Mutational analysis of a minibinder designed against glutaredoxin

The target was glutaredoxin, with the sequence: MKAVVYSRDNCQWCDRVRQLFKSVDIKYIEYKYGVDYTKQEFQQEFGCDATFPQIQIDNKHIGGCKDTLHYLKTKNLI

The starting minibinder had the sequence: GPPPKKKEREEDEEEFLRRSDEEEETEEDLIYFIIITFLAVVREIRRVLKKGGGKAAKEKIRRLIKQAIEILIEAIKEILKKKRQ

All structures and binding effects described here were computed, and none was measured.

The first candidate carried E25M, which left predicted affinity about unchanged. The binder's loop residue E25 had only grazed target K66, whereas methionine lay against both K66 and W13. Nearby, binder E22 lost its backbone hydrogen bond to target F52 and its hold on G64 and C65, which may have offset the added packing. The starting design remained the incumbent.

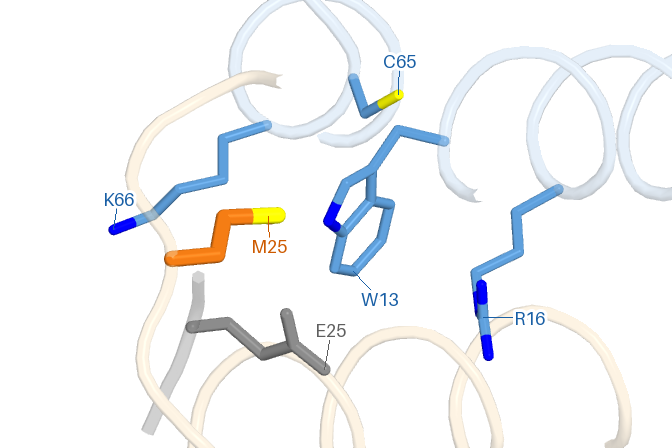
E25M is shown near target W13, R16, C65 and K66, with the old side chain gray, the new one orange and the target's residues blue. Only one of the repeated predictions is pictured each time, with dashes for its possible hydrogen bonds; some don't hold up in repeat predictions, and the text doesn't count them.

Against the incumbent, F16L+E78K was predicted to give a poorer binder. F16, in the binder's first helix, had rested against target Y33, K39 and F52, while E78, in the third, only brushed target Q12. The mutant could not be placed reliably on the target. Loss of an aromatic ring from an aromatic patch was a plausible cause, although the charge reversal was not tested separately.

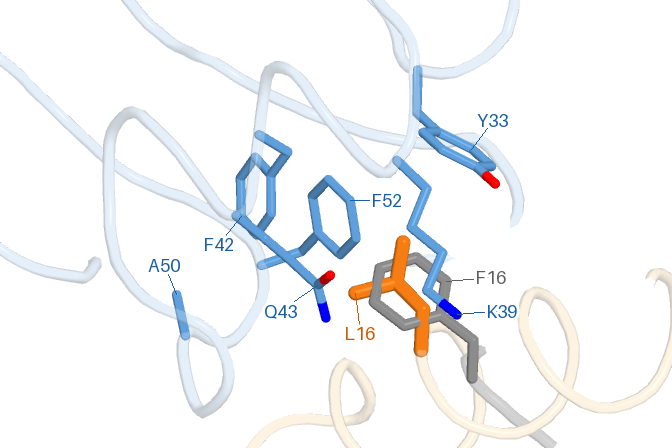
F16L is shown with target Y33, K39, F42, Q43 and F52.

E44A seemed to do nothing to predicted binding. Alanine removed a negative charge in the binder's second helix that lay close to target D25, but made no lasting contact itself. Binder A40 and R43 also lost touch with target I78, perhaps cancelling any relief from repulsion. The mutation was not retained.

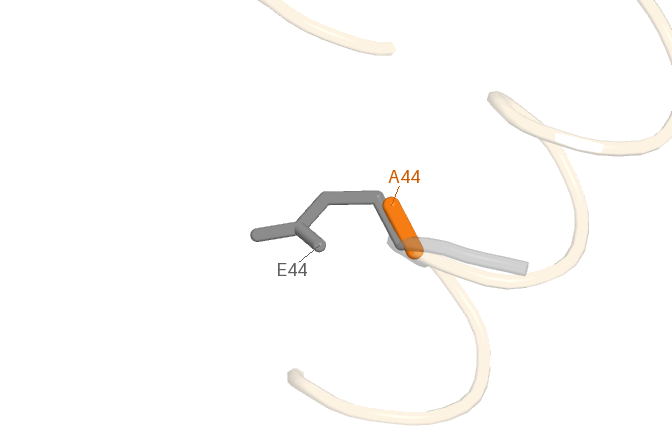
E44A is shown with the old binder overlaid on the new pose and no target residue near enough to draw.

In the modelled complex, E22L+Q67E was affinity-neutral. The binder's loop residue E22 had lain against target W13 and G64 to K66, hydrogen bonding to the backbone of F52, C65 and K66. Leucine kept none of these interactions. In the third helix, position 67 exchanged contact with target K22 for a faint approach to Q19 and S23. The contacts did not explain why such losses were tolerated, and the incumbent stood.

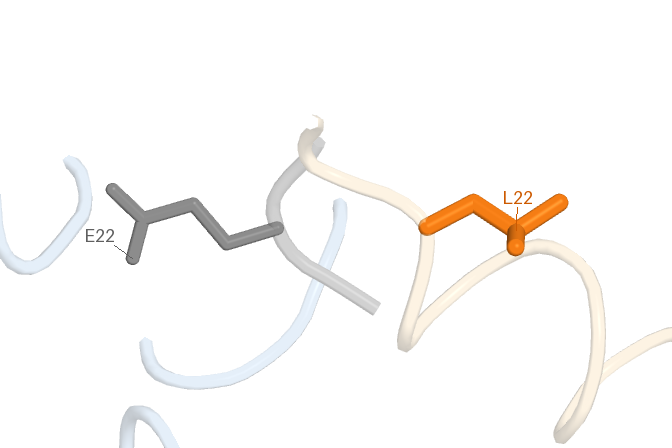
E22L is shown with the old binder overlaid on the new pose and no target residue within drawing distance.

Once V41T+K81R was in the sequence, predicted affinity was higher. Threonine in the binder's second helix touched target S23 more lightly than valine had, and position 81, in the third helix, stayed clear of the target. Binder A40 now met S23 and binder E25 met target K66, while binder R43 lost a hydrogen bond to target I78. Any benefit therefore appeared indirect and could not be assigned to either mutation. This candidate became the incumbent.

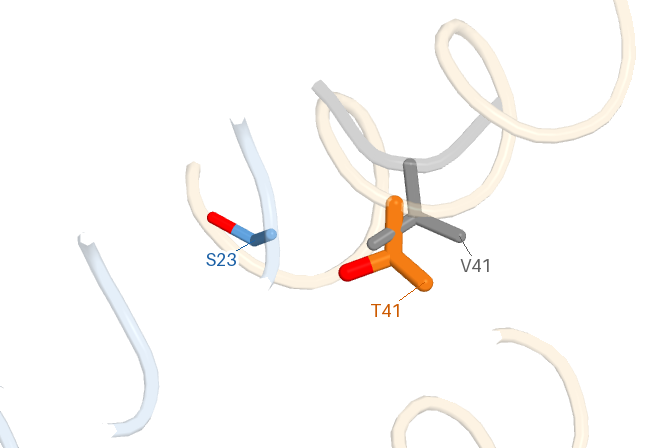
V41T is shown beside target S23.

E22Q+F33L was predicted to leave the binder much poorer than the incumbent. E22 had joined its backbone hydrogen bonds with a salt bridge to target K66, and F33, in the second helix, had covered target R16, L20 and C65. No trustworthy binding mode emerged for the mutant. Removing the charge, shrinking the hydrophobic side chain or both could have been responsible.

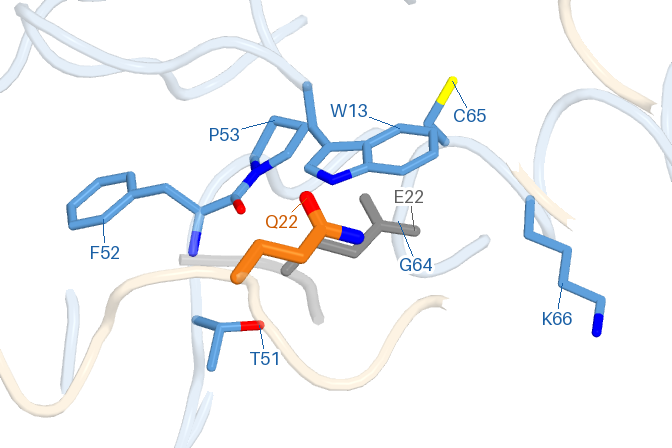
E22Q is shown with target W13, F52, G64, C65 and K66.

The E22D+E23I change appeared to hurt predicted binding. Neither new loop residue held on to the target, so the E22 network disappeared along with the hydrogen bond from the E23 backbone to target K66. Aspartate may have been too short to reach the same partners, though the earlier tolerance of leucine argued against that being the whole explanation. New salt bridges, from binder R19 to target D49 and binder D29 to target K66, evidently did not compensate.

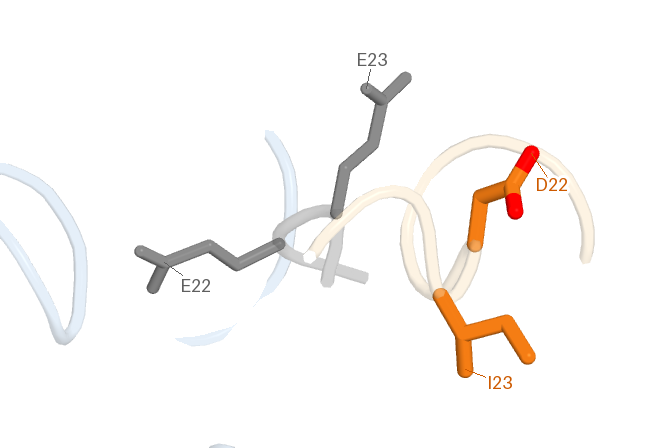
E22D+E23I is shown with the old binder overlaid on the new pose and no target residue close enough to include.

For the complex, L17A+T37N was computed to be strongly affinity-reducing. L17, in the binder's first helix, had leaned on target R8 and Y33, and T37, in the second, on target L20. The mutant had no dependable pose. One mutation cut away nonpolar surface and the other put a polar amide opposite a leucine, so either might have weakened the packing.

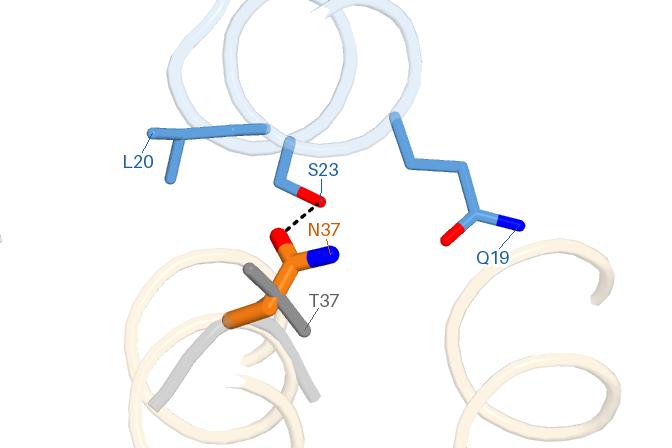
T37N is shown with target Q19, L20 and S23.

With I36L in place, affinity was expected to be higher. This second-helix residue kept its contact with target L69 but gave up I78. Elsewhere, binder E24 gained packing against target W13 and a salt bridge to R16, and binder I71 reached target Q19, while binder Y32 released target K73. Leucine, which branches farther from the backbone than isoleucine, may have let the helix settle differently. The mutation was carried into a new incumbent.

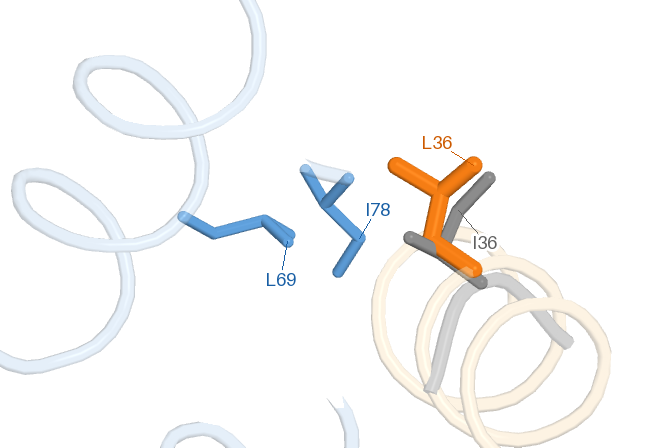
I36L is shown with target L69 and I78.

Relative to that incumbent, E25W+E74D was predicted to bind far more weakly. Tryptophan spread across target W13, C65, K66 and L69, where glutamate had merely skimmed K66, but binder E22 and E23 lost contacts with K66 and binder E24 lost W13. In the third helix, shortening E74 broke its salt bridge to target R16. Both a disturbed loop and the lost ion pair were possible causes.

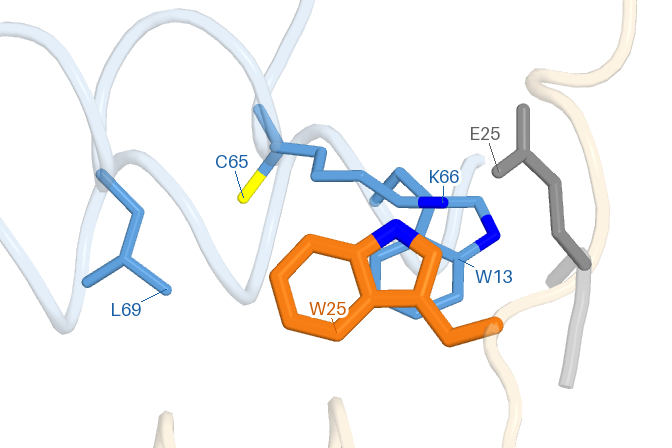
E25W is shown with target W13, C65, K66 and L69.

E22Q+E78D seemed to harm modelled binding. Glutamine lay against target Q12 and W13 and hydrogen bonded to their backbone, leaving the site at F52 and G64 to K66 that glutamate had occupied. Binder D78, unlike E78, engaged the target, through a hydrogen bond to Q12 and a salt bridge to R16. These gains apparently did not cover the loop's rearrangement, in which binder E23 and E24 also lost contacts, and the incumbent was kept.

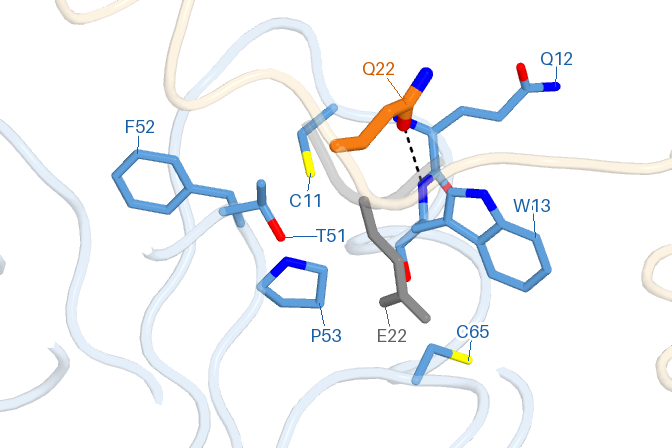
E22Q is shown with target C11, Q12, W13, F52 and C65.

In complex with the target, E8V+D21S was predicted to be affinity-enhancing. E8, in the binder's N-terminal loop, had made no persistent contact, but valine nestled against target Q40, Q43 and Q44, and binder K5 and K6 also reached Q44. S21 surrendered the salt bridge from D21 to target R8. The following loop shifted, with binder E23 replacing E22 in the backbone hydrogen bond to target F52. The newly engaged N-terminal segment offered a reasonable explanation, although neither mutation was isolated. Both passed into the incumbent.

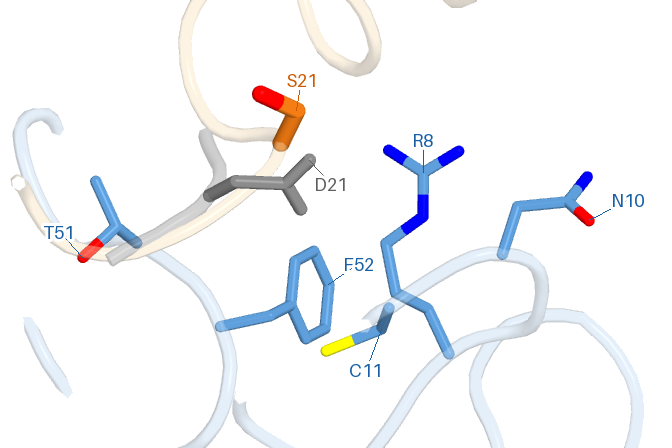
D21S is shown with target R8, N10, C11, T51 and F52.

Once F16W+D29E was introduced, predicted affinity was lower. Tryptophan retained the phenylalanine's contacts with target Y33, K39, F42 and F52, but not Q43. In the second helix, E29 preserved the salt bridge to target K66 without lying against it as D29 had. Binder E23 lost its hold on target F52 and G64, and binder E22 its hydrogen bond to target W13, suggesting that the pair had unsettled the loop.

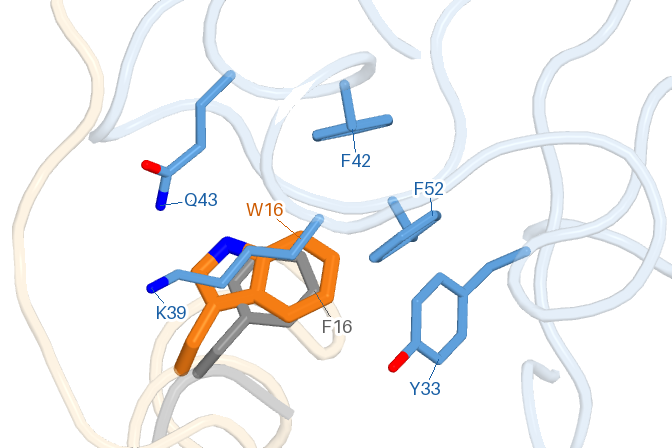
F16W is shown with target Y33, K39, F42, Q43 and F52.

E25L+I71R was expected to make a far poorer binder than the incumbent. E25 had by then acquired a hydrogen bond to target W13 and a salt bridge to R16. Leucine could form neither and instead lay against W13, C65 and K66, while binder E23 lost its packing with W13 and K66. Position 71, in the third helix, was only marginally in touch with target Q19 as either residue. The contact changes pointed to the loop, but an effect of arginine could not be excluded.

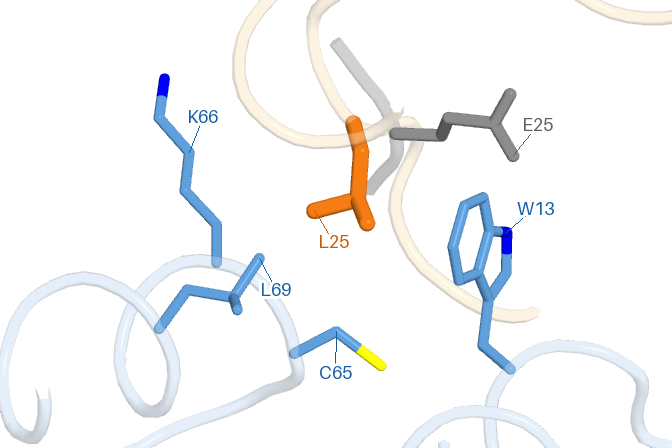
E25L is shown with target W13, C65, K66 and L69, the old binder overlaid on the new pose.

The F16W+R63E change seemed to help predicted binding, and it became the incumbent. W16 again sat against target Y33, K39, F42 and F52, and binder L30 gained contact with target R16. Position 63, in the third helix, had no stable target contact before or after. Since F16W had fared worse alongside D29E on the same background, the accompanying mutation evidently mattered. Tryptophan was compatible with this site, but was not shown to be the source of the gain.

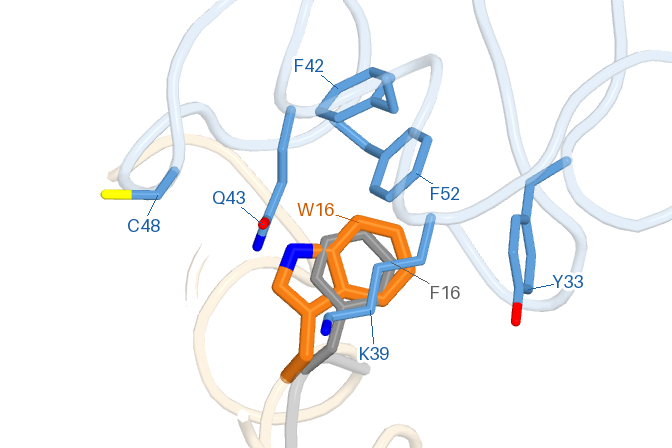
F16W is shown with target Y33, K39, F42, Q43, C48 and F52.

S20M+E25W was modelled as a strongly affinity-reducing change. S20, at the end of the binder's first helix, had formed a backbone hydrogen bond with target F52; methionine lost this and rested on D49 and T51. W25 added target C65 to the glutamate's contacts with W13 and K66. Binder L17, L30 and F33 lost interactions with target R8, R16 and W13, respectively, as though the larger side chains had pushed the surfaces out of alignment.

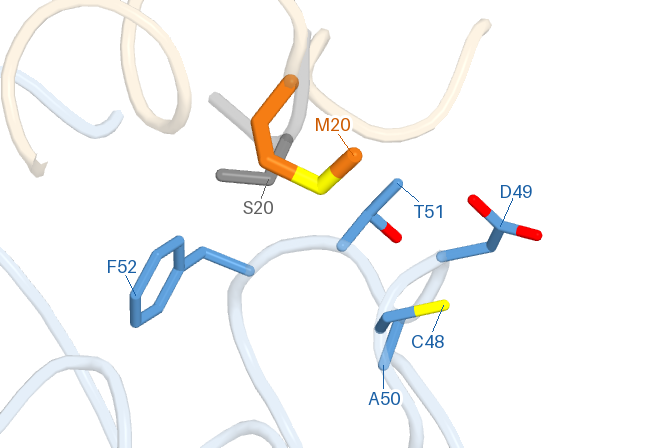
S20M is shown with target C48, D49, A50, T51 and F52.

With E25W alone in the sequence, predicted affinity was far lower. The indole reached target C65 and L69 as well as W13 and K66, but binder E23 lost W13, binder Y32 lost L69, and binder Q67 lost its hydrogen bond to target Q19. Tryptophan was thus sufficient for a large penalty, and may have accounted for much of the loss in both pairs containing it. Because flexible methionine had been tolerated in the starting design, the likely difficulty was bulk or shape that displaced neighbouring residues.

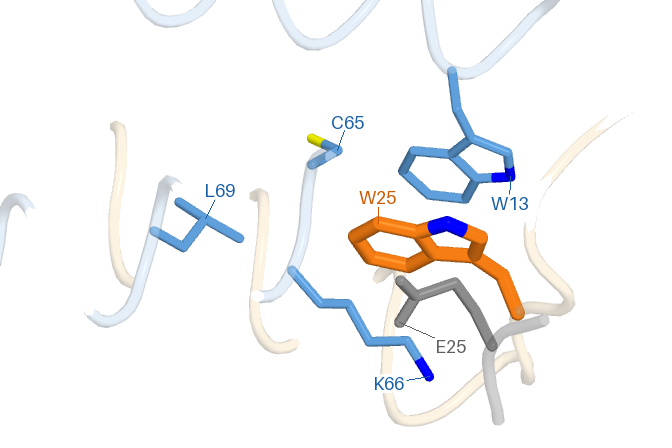
E25W is shown with target W13, C65, K66 and L69.

The best design overall was the incumbent established by F16W+R63E. It carried E8V+F16W+D21S+I36L+V41T+R63E+K81R, had a confidently modelled interface and was predicted to bind far better than the starting design. Its sequence was: GPPPKKKVREEDEEEWLRRSSEEEETEEDLIYFIILTFLATVREIRRVLKKGGGKAAKEKIRELIKQAIEILIEAIKEILRKKRQ

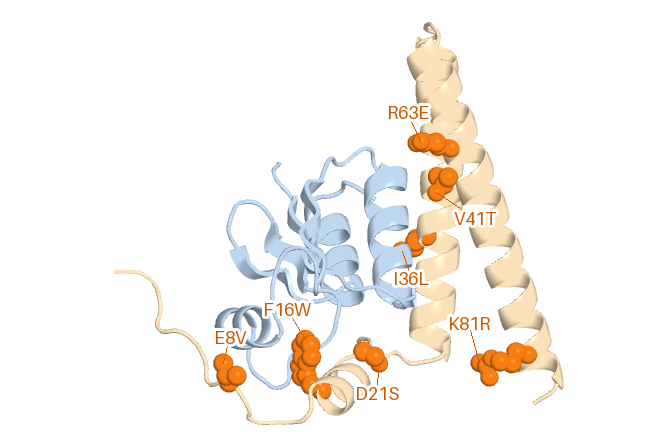
The whole final complex is shown with the target pale blue, the binder pale orange and the side chains that differ from the start as orange spheres.

Taken together, the predictions favored a binder with nonpolar packing on either side of an acidic loop. On one side, an aromatic residue at binder position 16 and leucine at 17 covered the target's Y33 and F52 region, with V8 extending the interface to target Q40, Q43 and Q44. On the other, binder F33, L36 and T37 met target L20 and L69. Between them, small S20 and glutamates at 22 and 23 hydrogen bonded to the target backbone at F52, Q12, W13, C65 and K66, with E25 resting beside W13 and K66. Binder D29 and E74 complemented the positive charges of target K66 and R16.

The clearest thing to avoid was tryptophan at binder position 25, which touched more of the target yet sharply reduced predicted affinity. Evidence from paired mutations also cautioned against shrinking positions 16, 17 or 33, enlarging 20, placing leucine at 25 or asparagine at 37, lengthening D29 or shortening E74. No candidate replacing E22 improved on its incumbent. Throughout, the predictions tended to favor added contacts only when the surrounding interface could accommodate them.